# A minibinder against an anti-sigma factor antagonist

A lysine projected from a helix of the target, an anti-sigma factor antagonist from Alphaproteobacteria, offering both a hydrocarbon stem to pack against and a positive tip to pair with. A 64-residue minibinder was modelled against the surface around it. All structures were computed, and each mutation's effect was inferred from a prediction rather than measured.

Target sequence: MNLTYTPHITVGVVHLADSRLDASIAIQFKETFRTLTADGGDVILDLTDVEFLDSSGLGAIVAVYKGLGPGRHMALAGLQPPVEKVMTLTRMNAVFAIFPTLDAGLAAIGPTAAE

Starting binder: SNRRRVVLALADIYKELRREYAAKRAREGPEGAAEMLATVRFRGDLMHHALTPEDREIARRRIQ

Structure prediction before any mutation:
């Protein structure tokens, strides 16, 4: 499981390099995400490389969002069509702000949005 | 907090989806609503994976 954090001044980008977010990595994803985002502000979860998402994986995304501290928000970016379908069918687009690309997310809530 | 807000949002969405499933099943029968039943079940599974027992109790009270 390959999860990295990149600070962008007011927001942190968490990138999952794996093609699947599912039961096989969900526990490790939650643990690593929490470590990487223990301090800081808002988070963009970059799912650009993710091709498959199951209920364990989506539950893990919800759990890490739920675990962020007060006043911290999480957005999703770069949903491929199979993942976007899961989000739409399950109405999870009502819980997360979702951007078509990481660049769109950064433009909306990242350092340049303050301009 | 994010914890409470996320838990209540999940409960509200699940409640809405169950209501829509019941309406679709009544109108179109079990076969016509089968895909929506699968969505409701997926939602229940993700809530189980996402929520602690304490969070599930909060969600259960909201759903009732």
């Amino acid at each position: 499981m390959n999860l990295t954090y990149t600070p962008h001044i007011t927001v942190g980008v968490v990138h999952l390099a794996d093609s699947r977010l599912d039961a096989s990595i969900a526990i490790q994803f939650k643990e690593t995400f929490r470590t990487l985002t223990a301090d800081g502000g808002d988070v963009i979860l970059d799912l650009t490389d993710v091709e498959f998402l199951d209920s364990s994986g989506l539950g893990a995304i919800v759990a890490v969002y739920k675990g962020l501290g007060p006043g911290r928000h999480m957005a999703l970016a770069g949903l491929q069509p199979p993942v976007e379908k899961v989000m739409t069918l399950t109405r999870m687009n009502a819980v997360f702000a979702i951007f078509p690309t990481l660049d769109a997310g950064l433009a909306a809530i990242g350092p340049t949005a303050a301009e | 907090s994010n914890r409470r807000r996320v838990v209540l949002a999940l409960a509200d969405i699940y409640k809405e989806l169950r209501r829509e499933y019941a309406a679709k099943r009544a109108r179109e029968g079990p076969e016509g609503a089968a895909e929506m039943l699968a969505t409701v079940r997926f939602r229940g599974d993700l809530m189980h994976h996402a929520l602690t027992p304490e969070d599930r109790e909060i969600a259960r009270r909201r759903i009732q």

That lysine was target K66; below, residues belong to the binder unless marked as the target's. The binder's first helix ran from target Y65 and K66 to target R91. Its second lay across target S55, V62 and T90, while the following loop and third helix returned to target K66. Each trial changed one residue of the working design, the best so far, and only predicted improvements were carried forward.

## The loop and the first two helices

Trial 1 tried T52->K, and predicted binding dropped. In the loop, T52 had only grazed target K66. The new lysine could not be placed reliably, so repulsion between like charges was only a possible explanation.

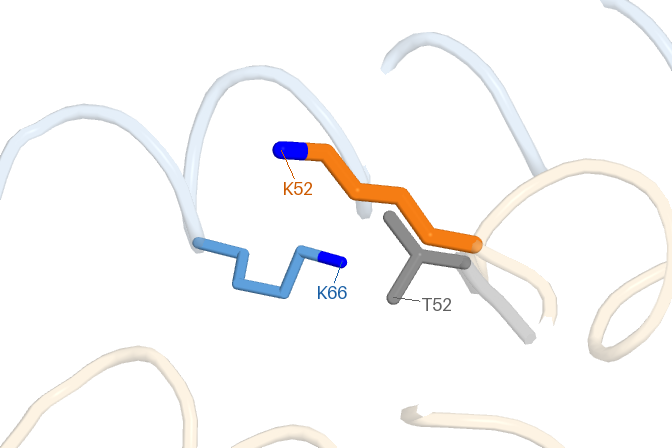
T52->K beside target K66, with the old side chain gray, the new one orange and target residues blue. Dashes in these pictures mark polar contacts in a single prediction; the text counts only contacts that most of the models share.

Predicted binding after L46->M was stronger, and the mutation was kept. From the second helix, leucine had rested against target S55 and L58. Methionine retained both and also reached target G59, V62 and M92. Its longer, unbranched chain probably followed the surface better, including the space left by glycine's lack of a side chain.

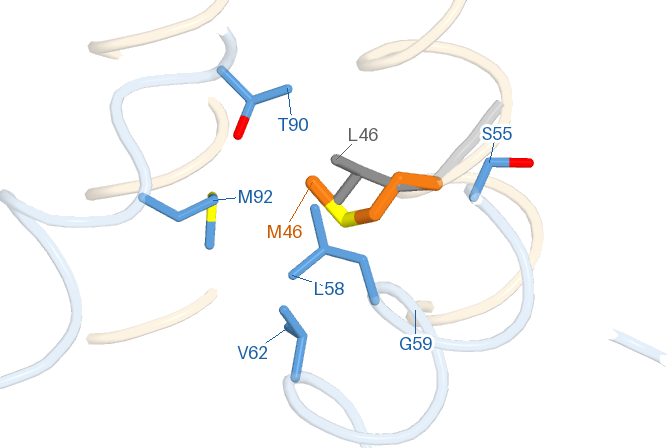
L46->M with target S55, L58, G59, V62 and M92.

When introduced at the start of the first helix, N2->L impaired modelled binding. Asparagine had hydrogen-bonded to the backbone of target R72; leucine, whose side chain cannot do so, leaned on target Y65 instead. R5 also lost its hydrogen bond to target Y65, and M46 its contact with target V62.

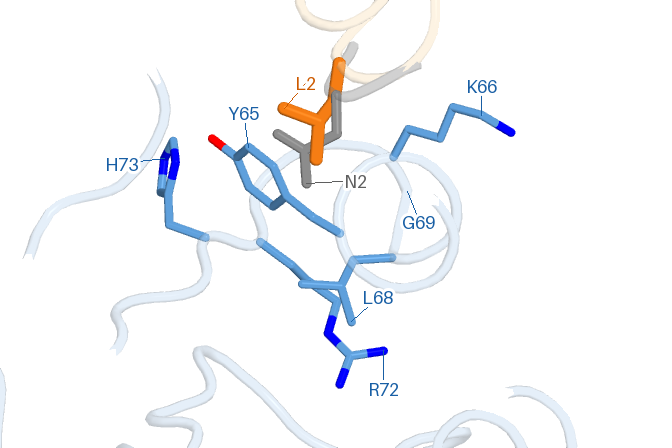
N2->L near target Y65, G69 and R72.

Under T39->I, computed affinity moved upward, and isoleucine joined the working design. In the second helix, threonine had touched target L89 and T90, whereas isoleucine touched only the former. A nonpolar neighbour may have suited that leucine, but the contacts alone did not explain the gain.

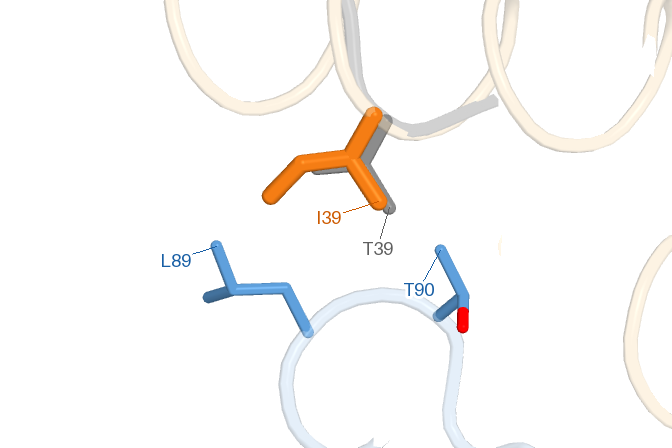
T39->I beside target L89 and T90.

The N2->Q variant was predicted to bind less tightly than the working design. Asparagine had by now been hydrogen-bonding to the backbone of target L68, G69 and R72. Glutamine bonded to the backbone of target Y65 and R72, and R5 again lost its bond to target Y65. One extra carbon apparently put the amide out of register with the target's loop.

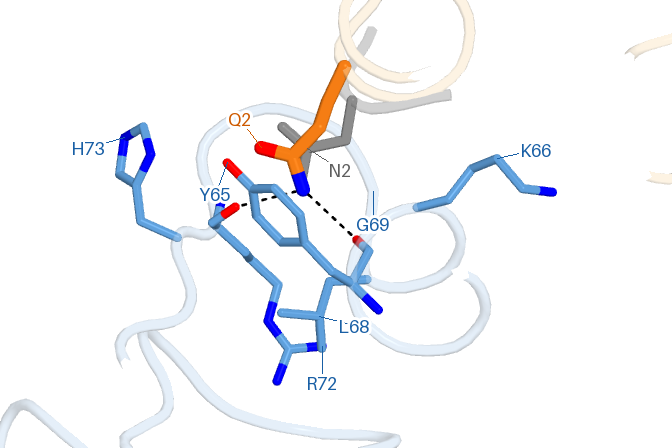
N2->Q with target Y65, L68, G69 and R72.

## Around target R91 and K66

Trial 6 tried E16->D, and predicted binding held steady. Glutamate in the first helix had formed a salt bridge with target R91, which the shorter aspartate scarcely reached. The bridge seemed to contribute little, as is common when water competes for charged groups.

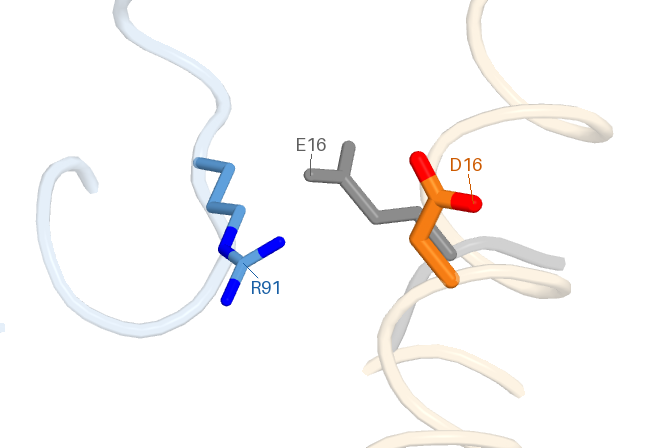
E16->D beside target R91.

Modelled binding after L51->F was about the same, so leucine stayed. Either side chain lay against target K66 from the loop. With phenylalanine, the A50 backbone also gained a hydrogen bond to that lysine, without a clear benefit.

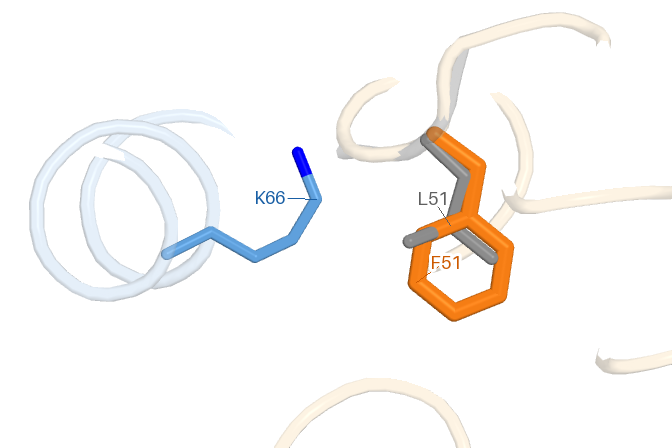
L51->F beside target K66.

When introduced into the first helix, V6->Y greatly impaired predicted binding. Valine had nestled against target Y65 and K66, while tyrosine's position was left uncertain. The large ring may not have fitted where a compact side chain had, although no reliable geometry confirmed this.

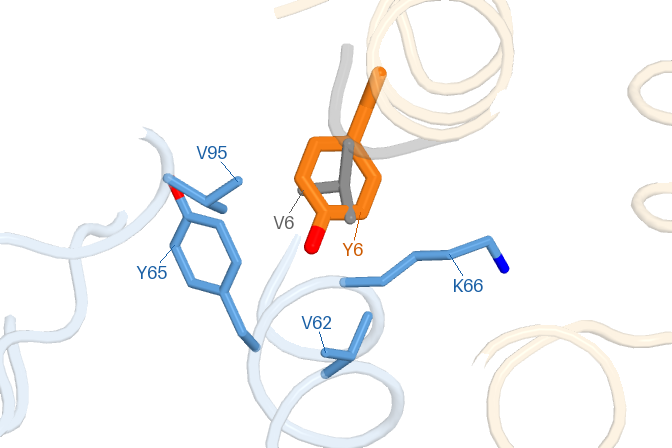
V6->Y with target V62, Y65, K66 and V95.

Under R3->Y, computed affinity moved downward. Tyrosine, like arginine, met target K66 from the first helix, but D55 stopped packing against that lysine and M46 lost target V62. The cost seemed to lie in disturbing other contacts.

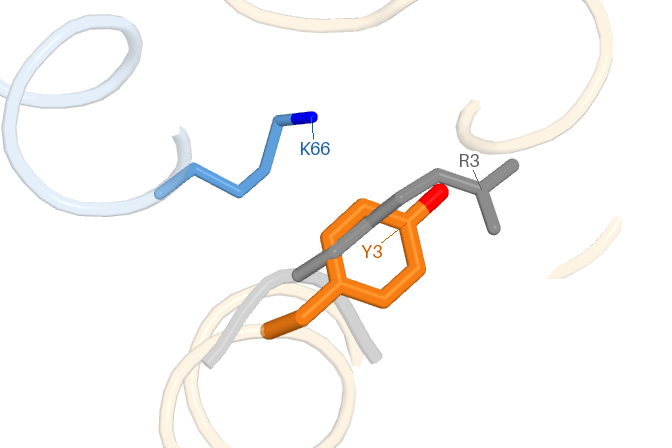
R3->Y beside target K66.

## The target's L89 to M92 stretch

The R43->V variant was predicted to bind far more tightly and became the working design. From the second helix, arginine had touched target T90 and M92 and hydrogen-bonded to the threonine's backbone. Valine kept only the packing against target T90. L10 and M46 lost target M92, while N2 settled against target Y65 and K66. A small side chain perhaps let the binder seat better, or spared it a positive charge near target R91.

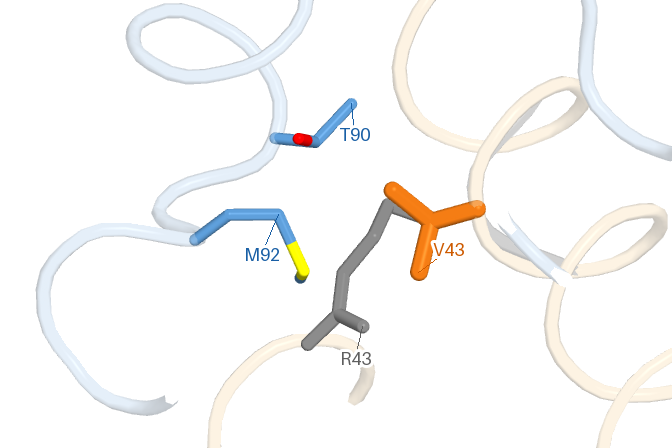
R43->V with target T90 and M92.

Trial 11 tried I13->L, and predicted binding fell. Both isomers lay against target R91 from the first helix, and M46 even regained target M92. The contacts did not account for the decline, though the position of the side chain's branch may have mattered.

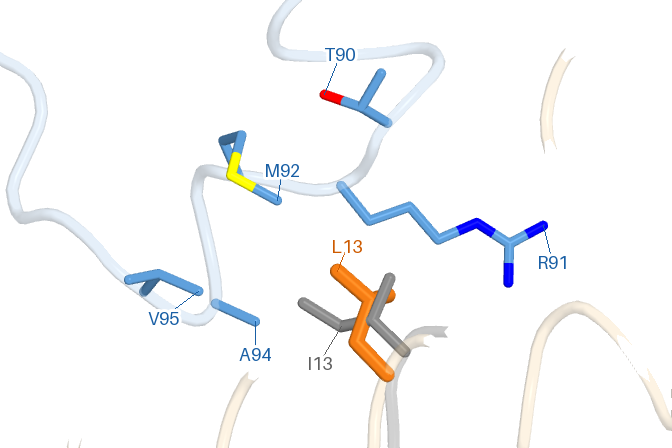
I13->L near target T90, R91 and M92.

Computed binding after I39->L was essentially unchanged. Leucine preserved the contact with target L89. Elsewhere N2 lost target K66, L17 lost target R91 and M46 lost target V62, a reminder that modelled contacts can disappear at no evident cost.

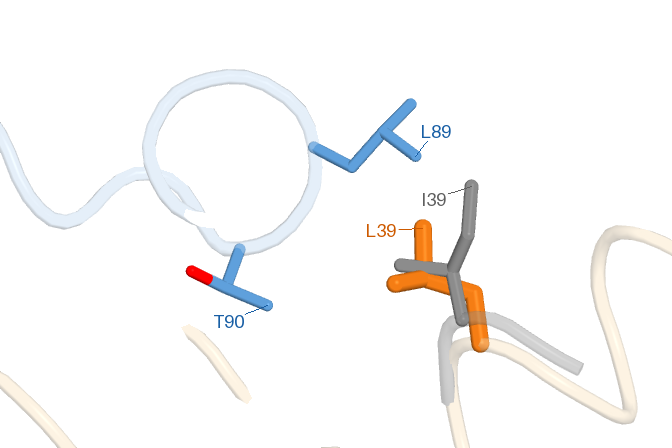
I39->L beside target L89 and T90.

## Along the target helix from S56 to K66

When introduced at the end of the second helix, A50->Y severely impaired modelled binding. Alanine had sat against target G59 and V62. Tyrosine kept the glycine contact, left the valine, and packed and hydrogen-bonded with target S56, which H49 no longer held. L10 and I13 gained target M92, but the ring appeared too bulky for this close approach between helices.

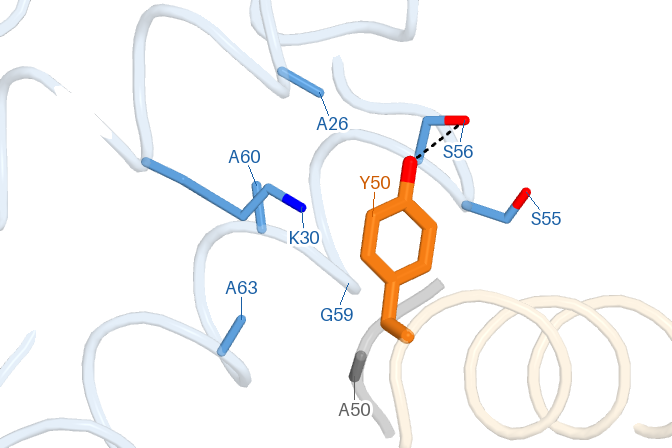
A50->Y with target S55, S56, G59 and A63.

Under R3->E, predicted affinity hardly moved. Glutamate kept the packing against target K66 and added a salt bridge, while N2 lost that lysine and L10 and M46 gained target M92. With D55 already paired to the lysine, another acid may have had little to add.

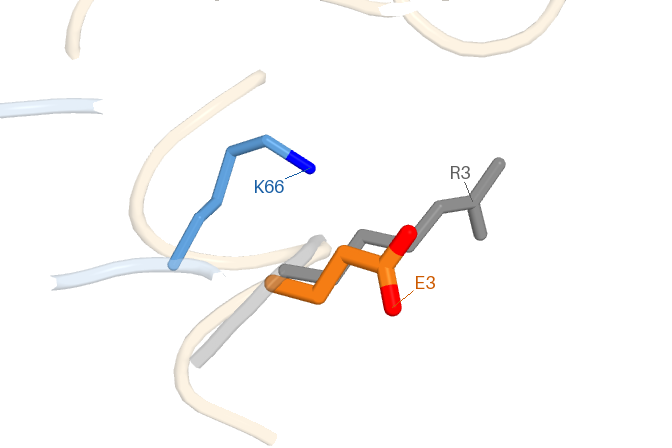
R3->E beside target K66.

The L51->Y variant was expected to bind less tightly than the working design. Leucine had rested on target K66, which tyrosine merely brushed. N2 also lost its packing against target Y65, although L10 and M46 gained target M92. Since phenylalanine had been tolerated earlier, the hydroxyl was a likelier cause than the ring, though the working design had changed in between.

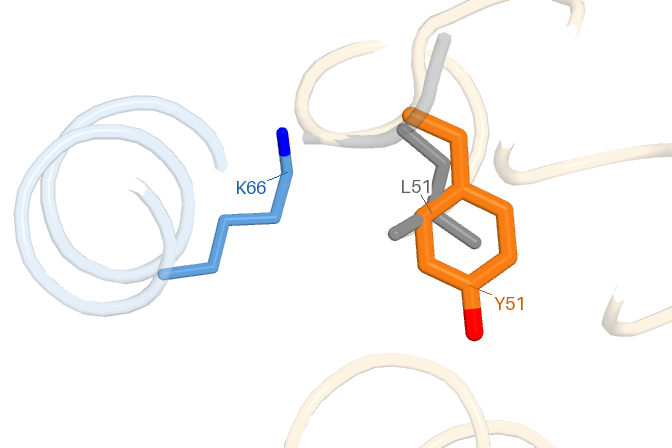
L51->Y beside target K66.

## Partners of target L89, R91 and K66

Trial 16 tried I39->T, and modelled binding stayed about level, so isoleucine remained. The restored threonine still touched target L89, while N2 lost target K66. Isoleucine's earlier advantage thus appeared fragile, perhaps depending on the arginine then present at position 43.

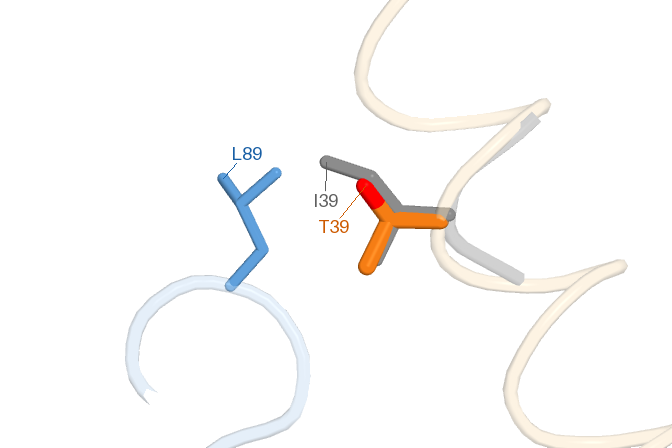
I39->T beside target L89.

Predicted binding after E16->Y was much the same. Glutamate by then had no consistent target contact, and tyrosine only skimmed target R91. L17's packing and E20's salt bridge with that arginine both disappeared, suggesting that this end of the first helix bore little load.

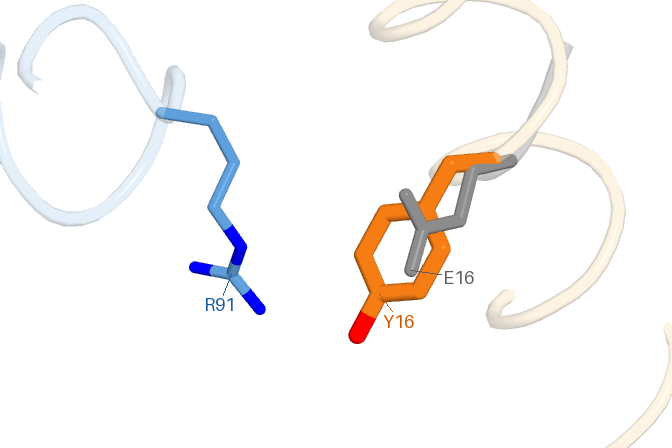
E16->Y beside target R91.

When introduced into the third helix, D55->V sharply impaired computed binding. Aspartate had packed against target K66 and formed a salt bridge with it, whereas valine found no lasting partner. N2 also lost the lysine, and new contacts from L10, I13 and M46 to target M92 did not compensate. This charge pair probably served as an anchor.

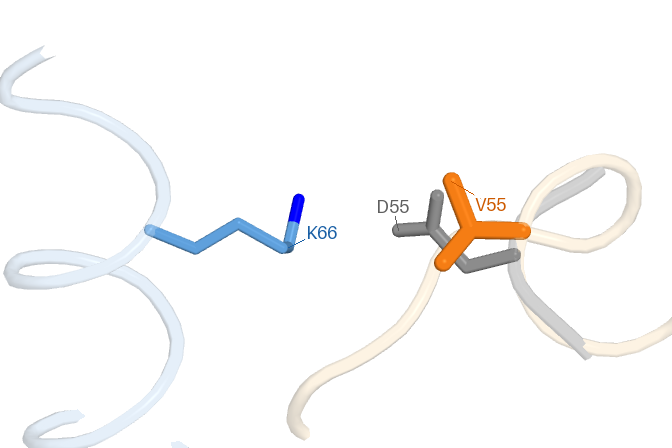
D55->V beside target K66.

## The whole interface

The best design carried L46->M, T39->I and R43->V. It was predicted to bind far better than the start, with a confidently modelled interface.

Final binder: SNRRRVVLALADIYKELRREYAAKRAREGPEGAAEMLAIVRFVGDMMHHALTPEDREIARRRIQ

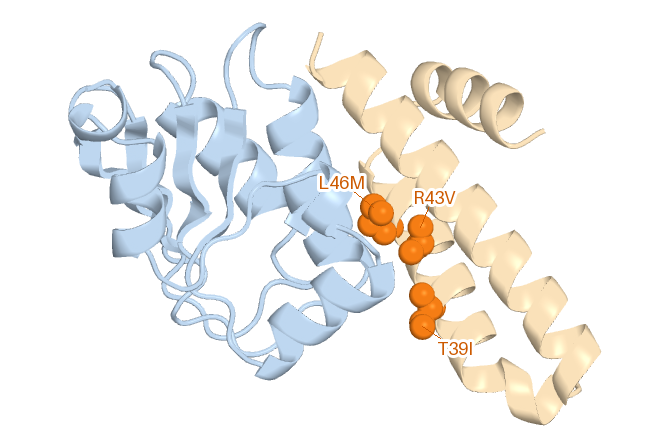
The final complex, with the target pale blue, the binder pale orange and side chains differing from the start as orange spheres.

Around target Y65 and K66, the predictions favored an acid at binder position 55, a compact hydrophobic residue at 6, a nonpolar one at 51, and asparagine at 2 to meet the target's loop backbone. Along the second helix they favored flexible methionine at 46, tiny alanine at 50 and valine over arginine at 43. F42 and H49 also contacted the target but were never varied. Beside target R91, isoleucine was preferred to leucine at 13, while position 16 was permissive, as was 39 once V43 was present.

The predictions argued against tyrosine at binder positions 3, 6, 50 and 51, lysine at 52, and losing the aspartate at 55. Overall, they favored side chains sized to fit this surface, and an added hydrogen bond or salt bridge was no guarantee of improvement.